Biochemist: The target is a yippee-like protein from Ustilaginaceae, possibly just one domain: MSSVSSPASSSSSNWSSIPPSSSCAAPIVSMLDWLPESAPRYVCADCGTHLALQDELISKSFSGRDGKAYLFSSTLNTTLGAKEDRHLLTGIHTVCDLACKGCAKTLGWYYCKAWDSSQKYKEGKSIMEKVNLTKVNAW

The starting antibody Fv, numbered sequentially along each chain, is: VH: QVQLKESGPGLVAPSQSLSITCTVSGFSLTDYYVNWVRQPPGKGLEWLGMINTDGITFYNSALKSRLSISKDNSKSQVFLKMNSLHTDDTARYYCARLTRNSLDYWGQGTTLTVSS VL: DIQMTQSPASLSASVGETVTITCRASGNIKNSLAWYQQKQGKSPQLLVYYASKLADGVPSRFSGSGSGTQYSLKINSLQPEDFGSYYCQHHSRGRITFGGGTKLEIK

In silico complex, binder last:
């Protein structure tokens, strides 16, 4: 369902859910992608922006700054910051900060490179901290 | 080395428009959001708005009707426009870089005086 | 919008004392809070982000704490260079909100 076939956080918003506007800058909501309302998903806890399908969740076994963090194979409606090398518990990683496109809140980070070969499964994937997420259509 | 520098007109008459430019160096506008903040003389900080890496803007709701933020990534410049100036708009205007929900680098600020 | 109430508005203290500045939010802000120092005539500088994490280069005598709606900045062993104004800041829903500020004067 993601509009992205490239790395997560593509900012393109080209689908029919964008309202037409002929004379003004489009509202922020019109520049965001939407997931089907019937699909289980994660949204931004602050602003409700759709961030990932539940089916994109890989693991709940990560840690963020103040608690649990979740690993996703892809996200939508996110922006990436600059690449930065960080010394994580599992070794050196090159990461980008990941932010919500709808409200600018930092959500977690995106793994650009894992320097330890045992950690390479993280590359191209995103961490979002549980505190920043609300699950929708959880049964 | 990360730097931001504001430049603006200094003195403007009431009812006119303000244009201020923030020139950045040491980082790319495709990687960081930039915010505008003002401070009237002797008073506190007031957030005006920000622009994200893709050009999406966010505004202080009380000022939204008079504000426009834009940027030119290739020139490393962020622009603030404010219309219908009042004497209450007299302040020092800063641009600042957003990182992890905080403003980690600030420009030196530029003073705007709105006076007849 | 979340409102930030900062106290005290002004404070006098001697070099070597410990001072605490507080910031109260109108709703739970989940540690999304920063502290800034602004010396007279200068730009603000980030001290603390995520409520408790020190920014690079900030002396360890500064510390942030709190949760929910109540947060504090503590300055241990106050130094002459700590004179100035202090602001808390919250970011939520595409908006940044500052506290009203605390002016710290050194006796």

Where does it sit?

Structural biologist: Mainly on the target's K101–T106 loop, flanked by T79–A82, the acidic E84 and D97, and loops bearing D46 and R65. All structures and outcomes here are computed predictions, untested by experiment.

Biochemist: With VH D31→S and Y33→R swapped in, does the Fv hold on any differently?

Structural biologist: Yes, its predicted hold is far weaker. In CDR-H1, D31 rests against target G81 and A82, while Y33 hydrogen-bonds to T79 and covers A104. Arginine may suit that uncharged patch poorly, but the candidate has no reliable pose to check.

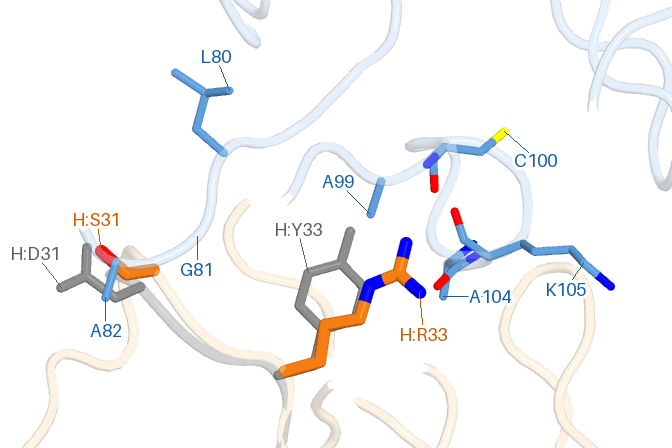
VH D31→S and Y33→R overlaid on the baseline pose near target G81, A82 and A104, with old side chains gray, new ones orange and target residues blue. These views use one predicted model apiece and draw its polar contacts as dashes; the description keeps to bonds found in a majority of the models.

Biochemist: Do VH R100→L and VL S92→T make the association less stable?

Structural biologist: Yes, much less, as modelled. R100 in CDR-H3 forms salt bridges with target E84 and D97, and S92 in CDR-L3 hydrogen-bonds to D46. The new placement is uncertain, but leucine cannot pair with acids, so I suspect the lost charge.

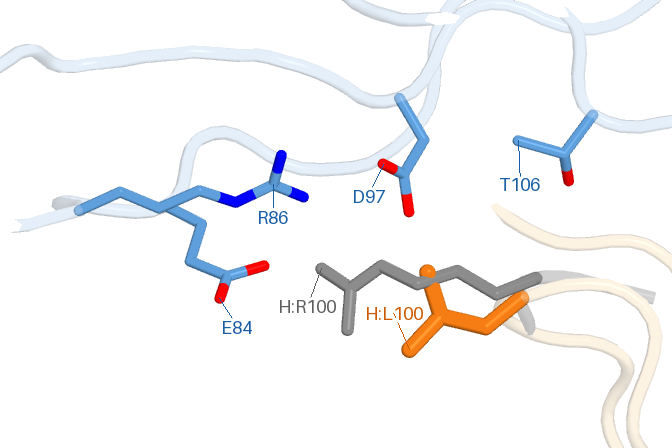
VH R100→L overlaid on the baseline pose near target E84, R86 and D97.

Biochemist: Could you say whether VH D31→Q with VL S92→R favours binding?

Structural biologist: It is predicted to be strongly unfavourable. Longer side chains might crowd target G81 and A82 on one side or D46 on the other, though without a trustworthy pose I can't tell.

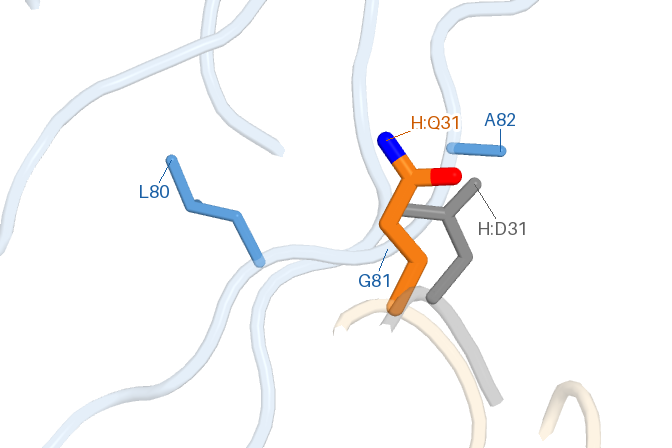
VH D31→Q near target L80, G81 and A82.

Biochemist: Do VH Y33→D and F58→I make it bind better?

Structural biologist: No, expected binding is far worse, with no settled pose. F58 in CDR-H2 lies against target G102, C103 and A104, and Y33 also covers A104. Removing both rings probably strips nonpolar cover from that loop.

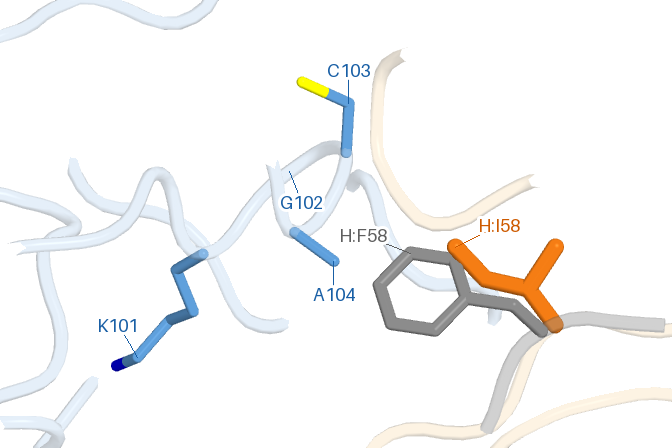
VH F58→I overlaid on the baseline pose near target K101–A104.

Biochemist: VH D31→G with N101→D: gain, loss or wash?

Structural biologist: A predicted gain, and this becomes the baseline. VH D101 in CDR-H3 keeps the asparagine's hydrogen bond to the target's T106 backbone, adds one to its side chain, and forms a salt bridge with K105. VH G31 trades side-chain packing for a backbone-to-backbone hydrogen bond with A82.

The pose shifts too: VL S32 and the VL H91 backbone now hydrogen-bond to K105, while VL S92 lets go of D46. An acid beside that lysine makes chemical sense, but the mutations arrive together, so neither gets sole credit.

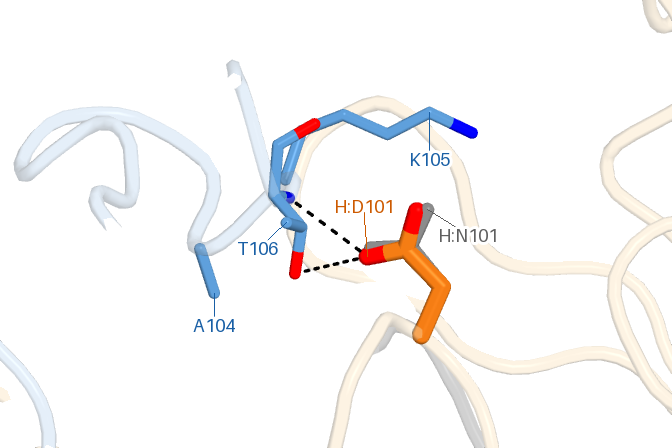
VH N101→D near target A104, K105 and T106.

Biochemist: If we swap in VL S32→Y and H91→F, does the hold change?

Structural biologist: Yes, the predicted hold drops sharply, and the pose is unresolved. S32 in CDR-L1 hydrogen-bonds to target K105, and H91 in CDR-L3 bonds to the C103 backbone and touches A104. Phenylalanine lacks histidine's polar nitrogens, and tyrosine may be too large for serine's place.

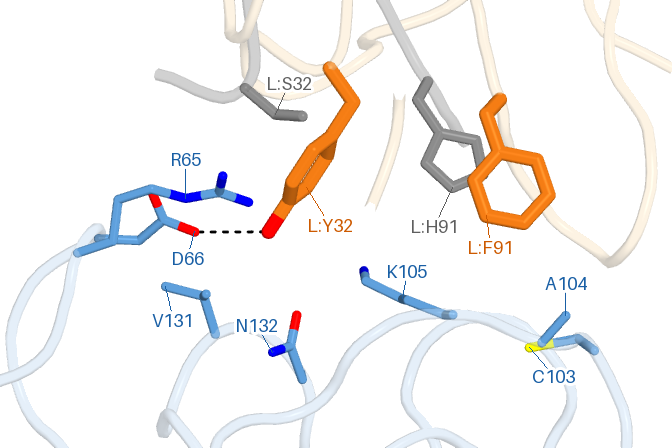
VL S32→Y and H91→F near target R65, D66 and C103–K105.

Biochemist: Do VH D54→N and D101→V destabilize the association?

Structural biologist: Yes, severely, in the prediction. In the baseline, D54 in CDR-H2 pairs with target K101, and VH D101 with K105. No dependable pose emerges, but neutralizing both acids rules out those salt bridges, a plausible cause.

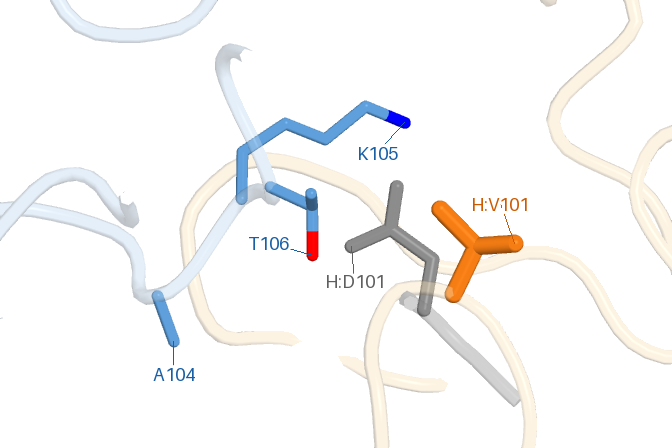
VH D101→V overlaid on the baseline pose near target A104, K105 and T106.

Biochemist: Is VL S32→R with G94→M a favourable change?

Structural biologist: No, it is computed to be very unfavourable, and the Fv can't be placed with confidence. Arginine would put positive charge where serine bonds to target K105. G94 in CDR-L3 meets C103 backbone to backbone, an approach that methionine might obstruct.

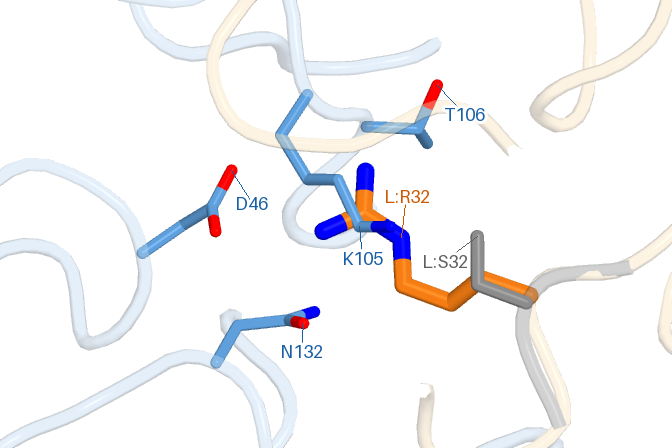
VL S32→R overlaid on the baseline pose near target D46, K105 and T106.

Biochemist: Does binding improve with VH T99→S and VL G94→Y?

Structural biologist: No, predicted binding is far worse. T99 in CDR-H3 only grazes target D97, and serine is a modest change. I suspect the bulky ring replacing glycine beside C103, though the pose is too uncertain to confirm that.

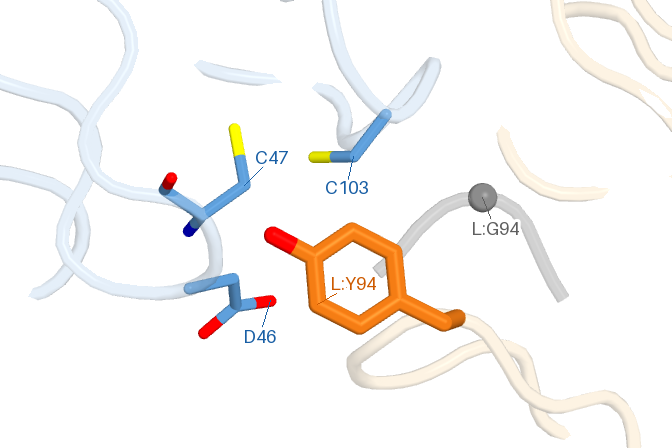
VL G94→Y near target D46, C47 and C103.

Biochemist: VL R93→H with G94→E: gain, loss or wash?

Structural biologist: A large predicted loss, without a credible pose. R93 in CDR-L3 lies against target D46 and hydrogen-bonds to its backbone. Histidine has less reach, and glutamate brings an acid near D46. Methionine, tyrosine and glutamate at 94 all accompany large losses, suggesting glycine's small size or flexibility matters, although each comes with another mutation.

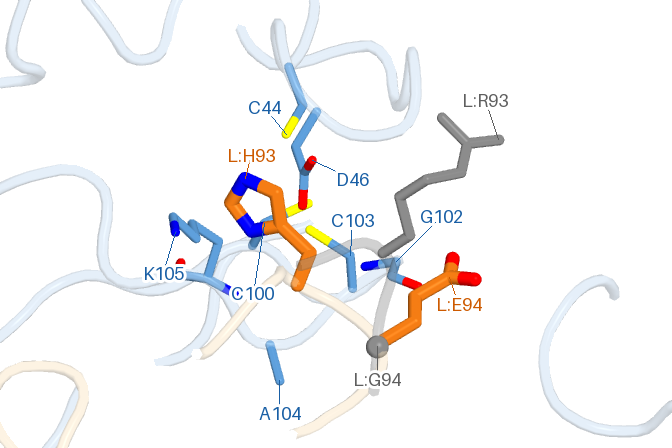
VL R93→H and G94→E overlaid on the baseline pose near target D46 and C103.

Biochemist: Does the VH G31→R, VL Y49→F candidate hold on any differently?

Structural biologist: Yes, its modelled hold is weaker. R31 leans on target G81 and A82 and hydrogen-bonds to the G81 backbone, but glycine's backbone bond to A82 disappears. Framework position 49 makes no lasting contact either way, so I tentatively blame the change at 31.

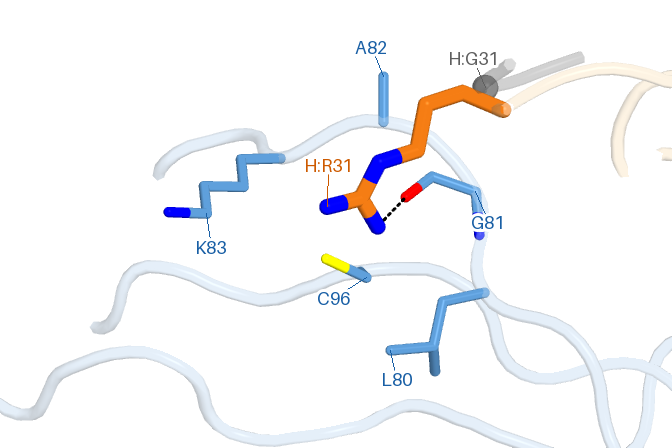
VH G31→R near target L80–K83.

Biochemist: Do VH T53→I and VL H90→G make the association less stable?

Structural biologist: Yes, predicted stability falls. Position 53 in CDR-H2 only brushes target T79 and L80, plus G81 after mutation. In CDR-L3, glycine gives up H90's light touch on K105. Elsewhere, VL K53 meets R65 and VL S92 regains D46, but VH D101 loses its salt bridge to K105, which may outweigh those additions.

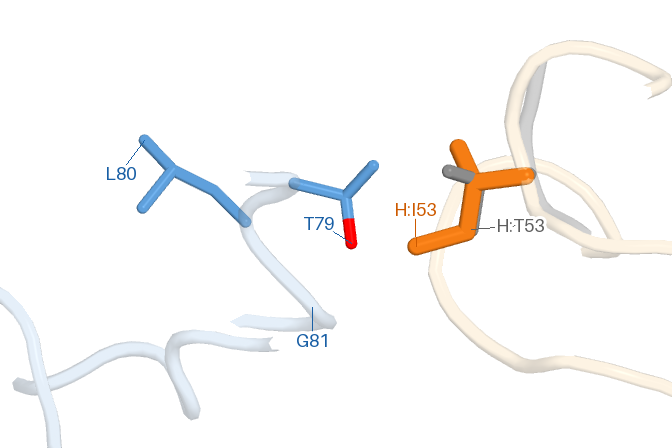
VH T53→I near target T79, L80 and G81, with the baseline binder overlaid on the candidate's pose.

Biochemist: Would you call VH Y33→I with VL Y50→L favourable?

Structural biologist: Yes, favourable as predicted, and it becomes the baseline. L50 in CDR-L2 contacts target D66 as well as tyrosine's partner R65. VL N31 gains a hydrogen bond to D66, and VH R100 now lies against R65. Meanwhile I33 gives up the T79 hydrogen bond and only skims A104, VH D54 loses its K101 salt bridge, and VH D101 loses its bond to the T106 side chain.

Smaller nonpolar residues may let the Fv settle against the R65 loop, but these mixed contacts don't fully explain the gain.

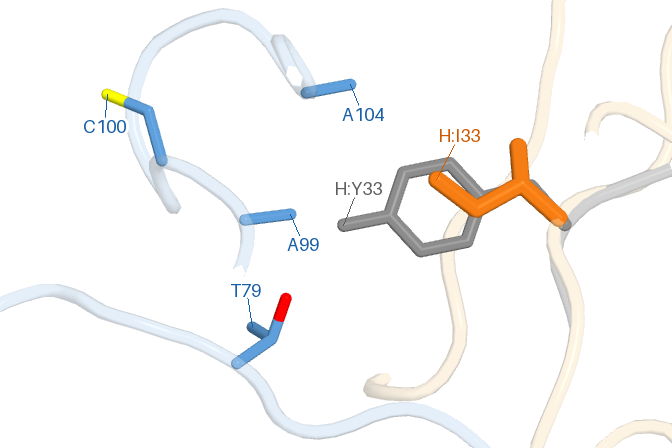
VH Y33→I near target T79, A99, C100 and A104.

Biochemist: Do VH Y32→K and I33→M improve binding?

Structural biologist: No, it is expected to bind worse. K32 in CDR-H1 exchanges tyrosine's packing on target A82 for a salt bridge with E84, and M33 contacts A104 more fully. Those contacts don't account for the decline, though losing the ring or sharing E84 with VH R100 might contribute.

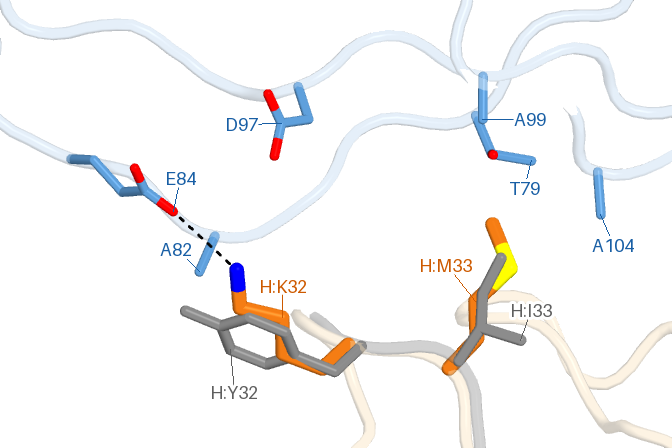
VH Y32→K and I33→M near target A82, E84 and A104.

Biochemist: Which design is best overall?

Structural biologist: The one carrying VH D31→G, Y33→I and N101→D with VL Y50→L. It has a confidently modelled interface and is predicted to bind better than the start.

Its sequence is: VH: QVQLKESGPGLVAPSQSLSITCTVSGFSLTGYIVNWVRQPPGKGLEWLGMINTDGITFYNSALKSRLSISKDNSKSQVFLKMNSLHTDDTARYYCARLTRDSLDYWGQGTTLTVSS VL: DIQMTQSPASLSASVGETVTITCRASGNIKNSLAWYQQKQGKSPQLLVYLASKLADGVPSRFSGSGSGTQYSLKINSLQPEDFGSYYCQHHSRGRITFGGGTKLEIK

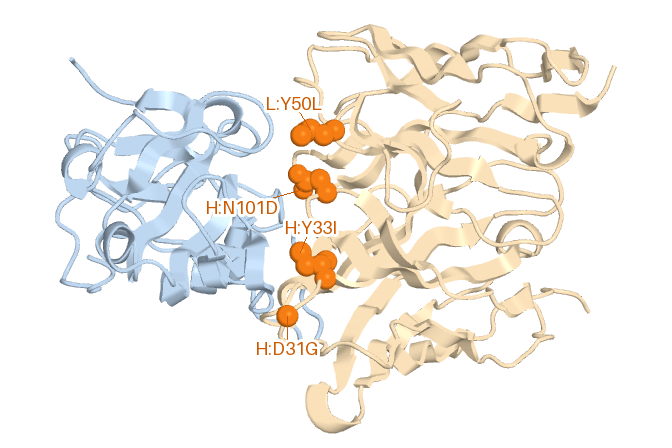
The final complex, with the target pale blue, the binder pale orange and side chains differing from the start as orange spheres.

Biochemist: So what does this target want?

Structural biologist: The predictions favour a close fit around its K101–T106 loop: an acid at VH 101 and a small hydroxyl at VL 32 for K105, histidine at VL 91 and glycine at VL 94 for the C103 backbone, and nonpolar cover from VH M50, I56 and F58.

Around that, they favour VH R100 for E84 and D97, VH G31 and Y32 against A82, VL R93 against D46, and aliphatic residues at VH 33 and VL 50. They discourage bulk at VL 32 and 94, charge at VH 33, and neutralizing VH 100 or 101. Because every candidate pairs mutations, each single-position preference remains an inference.